Target, a gluconolactonase from Actinomycetota: MPDLQLLVDGLDFGEGPRWHEGRLWYSDFYQGRVYAVSTDGIRETMHHIPDDQPSGLGWLPDGTLLVVAMTARKVLRVADGVATVHADLSGIATWHCNDMVVAADGTAYVGNFGWDIENDLGHPVSATLAVVRQDGSVEAGPSDLLFPNGSVITPDDSTLVVGETFGARFTAFTITDDGSLTERRTWAEVPGTAPDGCTLDADGGIWFADAAGGDLLRVTEGGTVTDTLTSPQGAFACTLGGDDGTTLFVLTAPHAGSRQAGAQDGAIWVAQVEHAGAGRP

Starting minibinder, 69 residues: RRRRRRREYLREMKAPFLKMLEALREKLESGPGMTPEKRRFLENRVEILENFLKQDEEEEEEEEEEERR

In silico complex, binder last:
């Protein structure tokens, strides 16, 4: 097993990692910032959201950054350092919005917690995905997802796979020509785990952070776990990147939740893995 | 009927948490190469899940007693 090597520290709680234009982009919930960090560990603030928690990241076809504002339940559009509302998801999201994947045509698929997991874990409420068009219009997508979290789109743009943290599974949907989601089916059962941030490789594997056990797993369709990677801290998200796509970036923290605000004890780690990333979204 | 469907729904939603707890206990038993920080992370997870499952049991017992009255 390759060992994780520290890239940077000083995070409160990192999420939404994306390899974009030669750097790892990520959000830090409680620092209220979107960062980009080079493989040499040079970190730059790319945007600051002073009154919310940034999470999911993606880009429109014209290169405009989209950022999920978690507690406001909005997707923000960031151009020239200025954020404006791209979409308001409060009519669909029943709790904080989180992970987002943006398709090549600019359609975004955005999950939400469904319910207040931090204060009311025992009363789960399933979530409905938001389908956000490039022009910012919002439609309800599939419902009955138990904490939709990390998601990936296959390179042929045909399939969305969504990790359901508290369902211990990955659920697949067919993406139609107009970006709608149909044909719900199980992609993999991963019992005993809590899928969080994830990434697809070119050989059909999904690496995911298991927010319960704190490690990384690689799973293929049907549920075979082919690899594991032990993390020094709880792992909450990962993505593939680097020049040849074989660097797995892992975002970690000692705890999840609001106790991490100001803690600065989370980190980003790297390992080299066999299977290269599948590419964007 | 609604109360019974709600209780059944909550029990089915708890099944992943029970499997999660089992997996965490197993990892704590088999992890001699685990860092102290990681062990603490897992122990905290176990405590949270155990407290949640215990509290939920108590709520079900109270609801059943009220229904009998």
């Amino acid at each position: 097993m390759p060992d994780l090597q520290l890239l940077v520290d000083g995070l409160d709680f990192g999420e939404g990692p994306r390899w974009h234009e030669g750097r790892l982009w990520y959000s830090d919930f409680y620092q209220g910032r979107v960062y980009a960090v080079s493989t040499d560990g040079i970190r730059e603030t790319m945007h600051h959201i002073p009154d919310d928690q940034p999470s999911g990241l993606g880009w429109l076809p014209d290169g405009t950054l989209l950022v999920v504002a978690m507690t406001a339940r909005k997707v923000l559009r960031v151009a020239d350092g200025v954020a404006t509302v791209h979409a308001d998801l409060s009519g669909i999201a029943t709790w904080h919005c989180n992970d987002m994947v943006v398709a090549a045509d600019g359609t975004a698929y955005v999950g939400n917690f469904g319910w207040d997991i931090e204060n009311d874990l025992g009363h789960p409420v399933s979530a409905t995905l938001a389908v956000v068009r490039q022009d910012g219009s919002v439609e309800a997508g599939p419902s009955d997802l138990l904490f939709p979290n990390g998601s990936v789109i296959t390179p042929d743009d045909s399939t969305l796979v969504v990790g359901e943290t508290f369902g211990a599974r990955f659920t697949a949907f067919t993406i139609t020509d107009d970006g709608s989601l149909t044909e719900r089916r199980t992609w993999a059962e991963v019992p005993g785990t809590a899928p969080d941030g994830c990434t697809l490789d070119a050989d059909g594997g999904i690496w995911f952070a298991d927010a319960a056990g704190g490690d990384l797993l690689r799973v293929t369709e049907g549920g075979t776990v082919t690899d594991t990677l032990t993390s020094p801290q709880g792992a909450f998200a990962c993505t593939l990147g680097g020049d040849d796509g074989t660097t797995l970036f892992v975002l970690t923290a000692p705890h999840a939740g609001s106790r991490q605000a100001g803690a600065q004890d989370g980190a980003i780690w790297v390992a080299q893995v066999e299977h290269a990333g599948a590419g964007r979204p | 009927r609604r109360r019974r469907r709600r209780r059944e729904y909550l029990r089915e939603m708890k099944a992943p948490f029970l499997k999660m707890l089992e997996a965490l206990r197993e990892k704590l038993e088999s992890g001699p190469g685990m860092t102290p920080e990681k062990r603490r992370f897992l122990e905290n997870r176990v405590e949270i899940l155990e407290n949640f499952l215990k509290q939920d049991e108590e709520e079900e017992e109270e609801e059943e007693e009220e229904e009998r009255r």

The binder laid two helices across a site made mostly of loops. At one end, binder M13, P16 and F17 covered a hydrophobic patch formed by target L121, P124, L146 and F166. At the other, binder M20, L24, F41 and L42 lay against the small residues of target A212 to G214, while binder K27 and K38 paired with target D215. Throughout, residues numbered above 100 are the target's and the rest are the binder's.

Nothing was measured in a lab: every structure and every effect on binding was a computed prediction.

## Candidate 1: L10H/M13W/M20L

Binding with L10H/M13W/M20L was predicted to hold at the level of the parent sequence, meaning the best design so far. W13 kept methionine's contacts with P124 and L146 and spread onto W115, V125, S126 and F166. L20 traded A212 for G192 through A194, and H10 made no steady contact. The wider coverage brought no net gain, and the mutations were not kept.

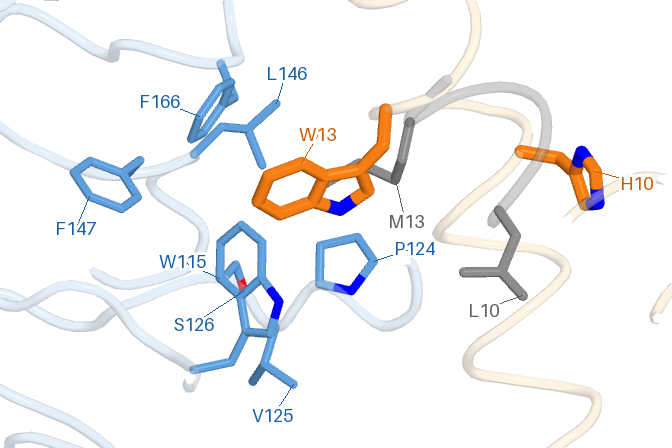
M13W and L10H near target W115, P124, L146 and F166, with old side chains gray, new ones orange and target residues blue. The close-ups each come from a single predicted structure, whose polar contacts are dashed; the text counts only contacts that most of the models share.

## Candidate 2: M13W/K38N/F41W

In the presence of M13W/K38N/F41W, modelled binding appeared diminished. N38 still hydrogen-bonded to the S231 backbone but lost lysine's salt bridge to D215 and its packing against G214 and Q233. W13 spread as before, and W41 added P254 and a hydrogen bond to the A212 backbone. Binder K27, T35 and E37 also lost contacts, so loosening at this end may have outweighed what the tryptophans added. The parent sequence stayed.

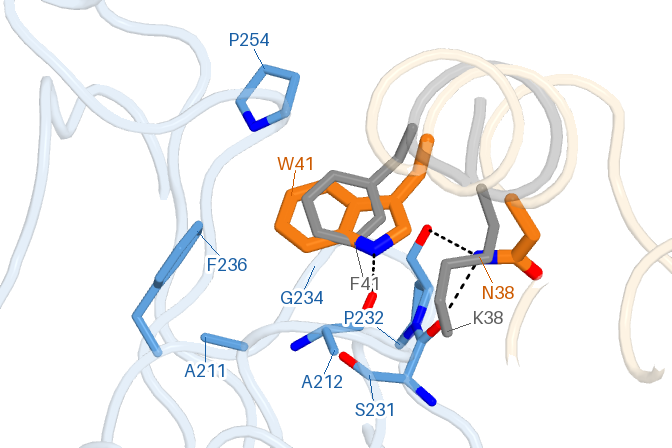
F41W and K38N beside target A212, S231, F236 and P254.

## Candidate 3: K38N/R45M/F52H

As far as predicted binding went, K38N/R45M/F52H was strongly detrimental, and it was dropped. It removed the charge facing D215, the arginine bonded to the A211 backbone and the phenyl ring against G122. The variant could not be placed reliably on the target, so there were no new contacts to show which loss mattered.

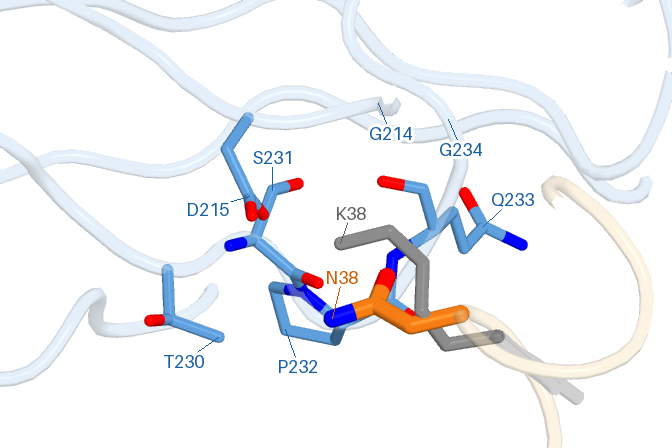
K38N laid onto the parent's pose, near target D215, S231 and Q233.

## Candidate 4: M20F/K38Y

If tested, M20F/K38Y was expected to come out far behind the parent sequence, which stayed in place. Two flexible chains, one against A212 and one reaching D215 and S231, became aromatic rings. These may have been hard to fit so near the target backbone, but the binding geometry was too uncertain to tell.

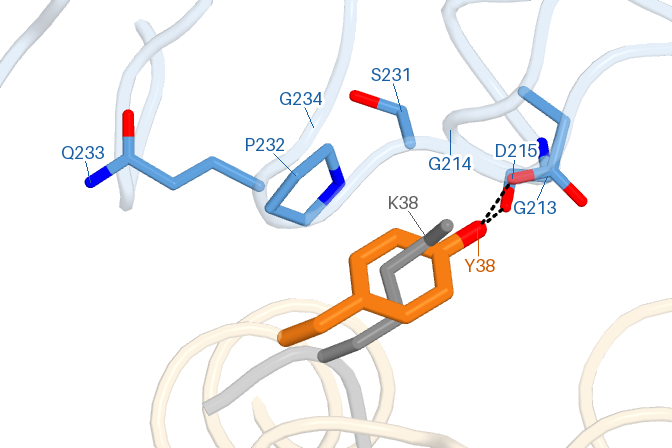
K38Y with target G214, D215, S231 and Q233.

## Candidate 5: Y9N/L42A

Computed binding with Y9N/L42A held about steady, and neither mutation was kept. N9 gave up a glancing contact with P124, and A42 no longer reached G213. Nearby, binder M20 picked up T193 and A194, and K27 bonded to the G213 backbone. Either the old side chains contributed little or these adjustments compensated.

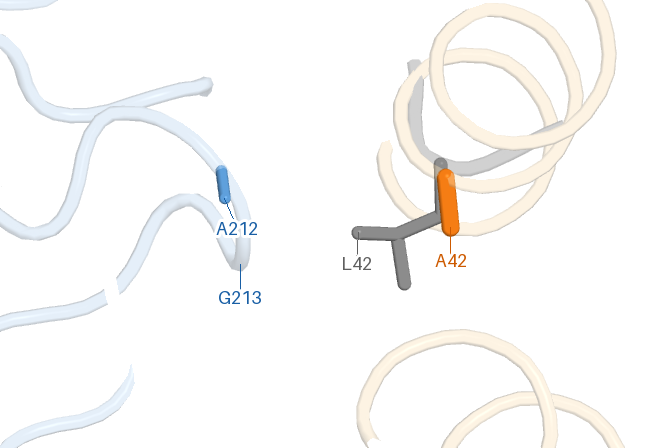
L42A opposite target A212 and G213.

## Candidate 6: Y9M

With Y9M present, predicted binding appeared enhanced. Where tyrosine had only grazed P124, methionine lay along P124, V125 and S126, probably because a flexible nonpolar chain could follow the loop more closely than a rigid ring. Its helix neighbours engaged too, R6 and L10 with G122 and E12 with L146. This became the parent sequence.

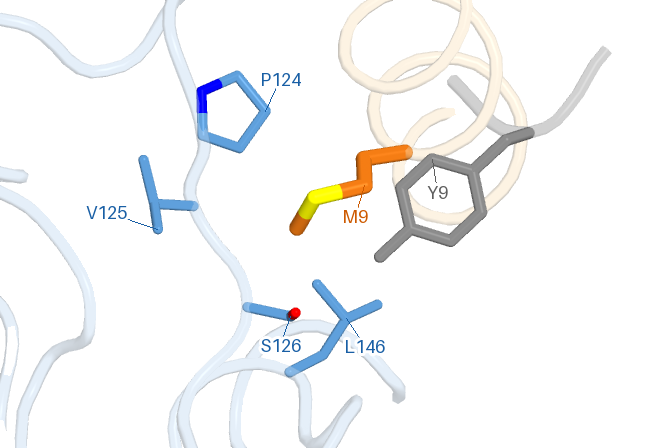
Y9M against target P124, V125, S126 and L146, with the old binder laid onto the new pose.

## Candidate 7: R6Y/R45Q/D56L

For binding the target, R6Y/R45Q/D56L was computed to be beneficial. Q45 hydrogen-bonded to the backbone of both A211 and A212, where arginine had bonded only to A211. L56 settled against P124, a nonpolar ring the aspartate had left alone. Y6 lost arginine's bond to G122 and merely brushed that loop. Positions 45 and 56 looked the likelier contributors, though neither was isolated. All three mutations were carried forward.

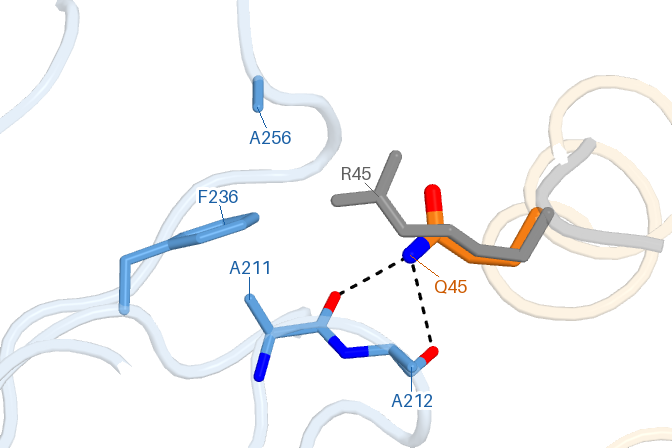
R45Q beside target A211, A212 and F236.

## Candidate 8: T35S/E37T/K38L

Put to a test, T35S/E37T/K38L was predicted to trail the parent sequence by a wide margin, and it was discarded. No trustworthy complex emerged. In the parent, T35 had skimmed P232, E37 had bonded to Q233, and K38 had engaged D215 and S231. A leucine side chain could make neither of lysine's polar contacts, a plausible cause that could not be separated from the other two changes.

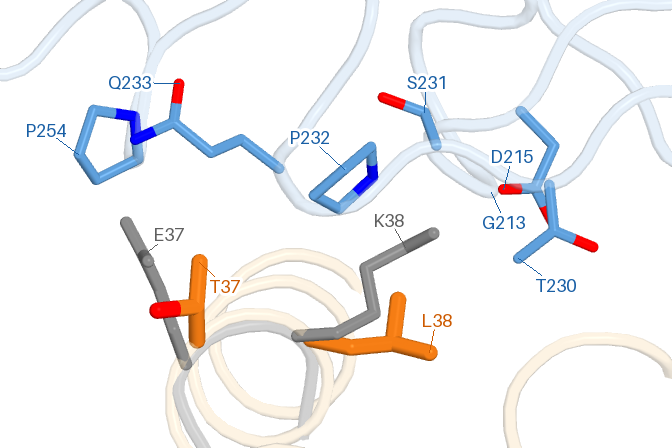
K38L and E37T laid onto the parent's pose, near target D215, S231, Q233 and P254.

## Candidate 9: E37T/N44E/Q55L

Binding with E37T/N44E/Q55L was modelled as about unchanged, leaving the parent sequence in place. T37 exchanged the Q233 hydrogen bond for contact with P254. E44 kept a bond to H255 and added a salt bridge to R259, while L55 stayed against L121 and G122 without glutamine's backbone bond. Gains and losses may have cancelled, and E37T now seemed an unlikely sole cause of the previous result.

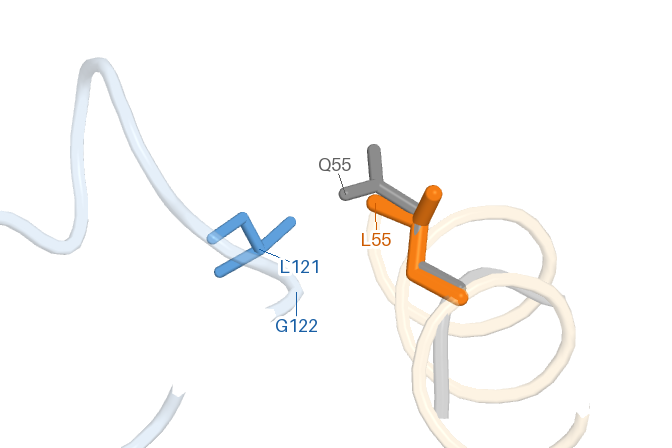
Q55L next to target L121 and G122.

## Candidate 10: L24R

In the presence of L24R, computed binding appeared sharply diminished, and leucine was retained. The contacts did not explain this well. Leucine had only lightly met A212 and G213, whereas arginine rested on G213, bonded to the G192 backbone and formed a salt bridge with D210. Binder K27 did lose its bond to G213. Perhaps stripping water from a bulky charged group cost more than its new partners repaid.

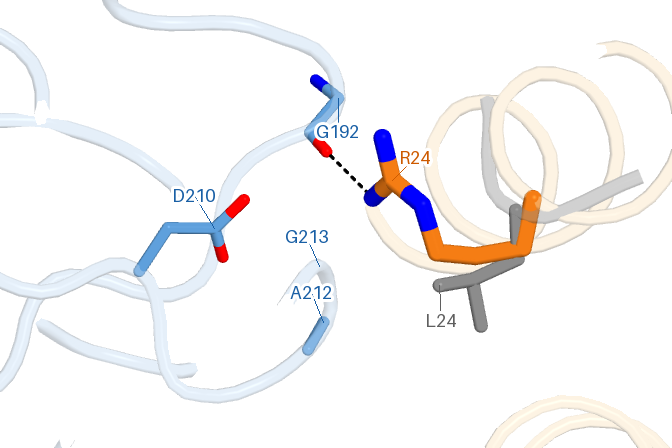
L24R among target G192, D210, A212 and G213.

## Candidate 11: F41V/Q45W/Q55S

In terms of predicted binding, F41V/Q45W/Q55S was highly detrimental and went no further. Valine could not replace the ring that had covered G214, G234 and F236, where the glycines leave backbone open to a flat side chain. W45 swapped its backbone hydrogen bonds for packing that extended to T165, F166 and A194, and S55 scarcely reached G122. Any of these losses could have contributed.

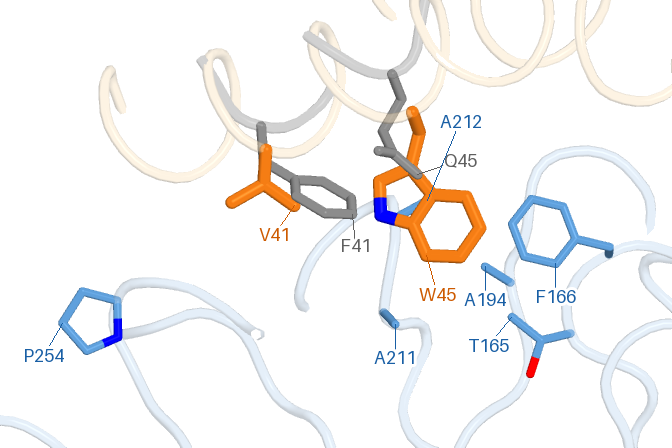
F41V and Q45W near target F166, A211, A212 and P254, with the old binder laid onto the new pose.

## Candidate 12: Y6I/K38Q

If tested, Y6I/K38Q was expected to finish level with the parent sequence, so it was not adopted. I6 lost contacts that were already marginal. Q38 kept the S231 backbone bond but gave up the D215 salt bridge and lysine's packing. That bridge therefore seemed dispensable here. Asparagine had kept the same bond in candidate 2, whose decline may have reflected its shorter reach or the accompanying mutations.

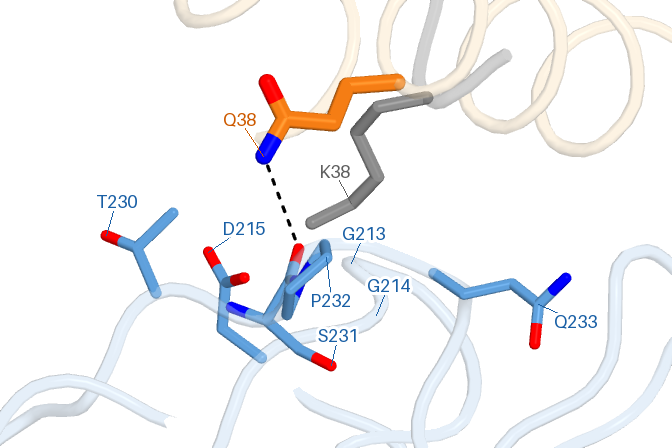
K38Q facing target G214, D215, S231 and Q233.

## Candidate 13: M13F/P16W/L24Q

Binding with M13F/P16W/L24Q was predicted to worsen, and the set was left behind. F13 touched the same residues as methionine, W16 extended from G167 onto F166, A168 and P191, and Q24 bonded to the G192 backbone. Binder M20 lost G192 and A212 and met F166 instead, possibly displaced by its new neighbours. A polar residue at 24 had again accompanied a decline, though here the cause was not isolated.

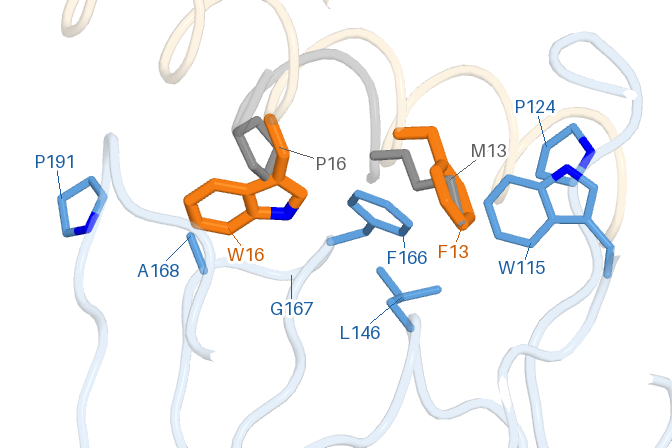
M13F and P16W with target W115, L146, F166, G167 and P191.

## Candidate 14: R7I/P16N

With R7I/P16N in place, modelled binding appeared enhanced. Proline had simply rested against G167, whereas asparagine hydrogen-bonded to the backbone of F166 and G167 and touched A168. Position 7 made no steady contact before or after, which pointed to the new amide, although an indirect effect of I7 or a more regular helix without proline remained possible. Both mutations entered the parent sequence.

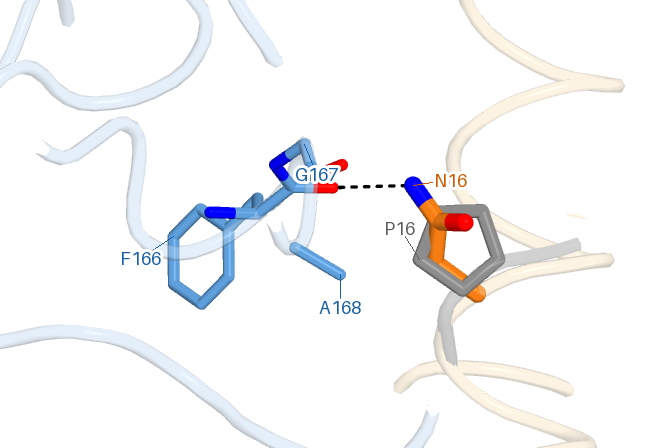
P16N beside target F166, G167 and A168.

## Candidate 15: E12F/L56K

As far as binding went, E12F/L56K was predicted to be detrimental, and it was not kept. F12 lay against L146, G167 and R169 but forfeited glutamate's salt bridge to R169. K56 left P124 and bonded to the G122 backbone, while binder F52 lost W115. Each mutation removed a chemically well-matched pairing, and either could have been responsible.

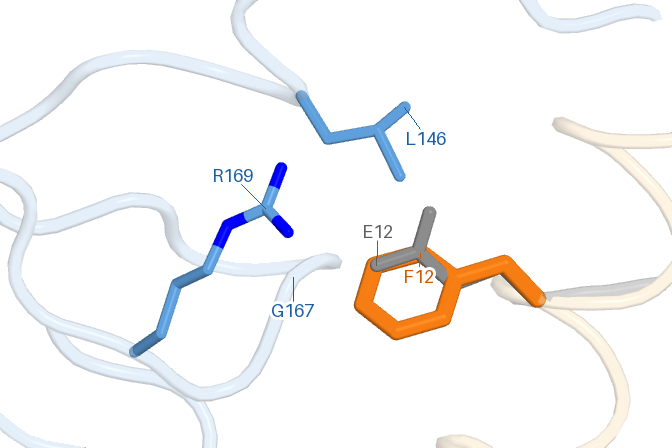
E12F against target L146, G167 and R169.

## The resulting design

The best design was candidate 14, carrying R6Y/R7I/Y9M/P16N/R45Q/D56L. It was predicted to bind far better than the start, with a confidently modelled interface.

Its sequence: RRRRRYIEMLREMKANFLKMLEALREKLESGPGMTPEKRRFLENQVEILENFLKQLEEEEEEEEEEERR

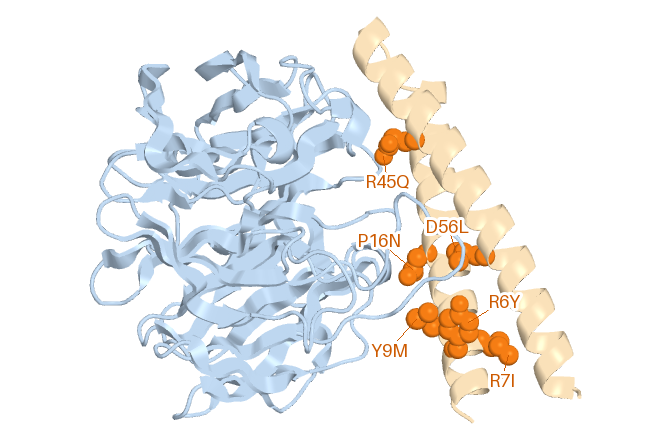
The whole final complex, with the target pale blue, the binder pale orange and side chains that differ from the start as orange spheres.

## What this target wants

Over the target's hydrophobic patch around P124, L146 and F166, the predictions favored nonpolar side chains at binder positions 9, 13, 17, 52 and 56, with E12 pairing with target R169 at the edge. Methionine at 9 was the only gain traced to a single mutation. Where the target offered backbone, the favored designs used amides: N16 for F166 and G167, and Q45 for A211 and A212. At the glycine-rich end they retained nonpolar M20 and L24, the flat ring of F41, and K27 and K38 near target D215, although glutamine was tolerated at 38.

The clearest thing to avoid was arginine at 24. On the weaker evidence of combined mutations, the predictions also disfavored asparagine, leucine or tyrosine at 38, a small residue at 41, hydrophobic replacements at 12 or 45, and lysine at 56. No candidate that introduced tryptophan improved predicted binding despite its wider reach, suggesting that matching the local chemistry mattered more than covering extra surface.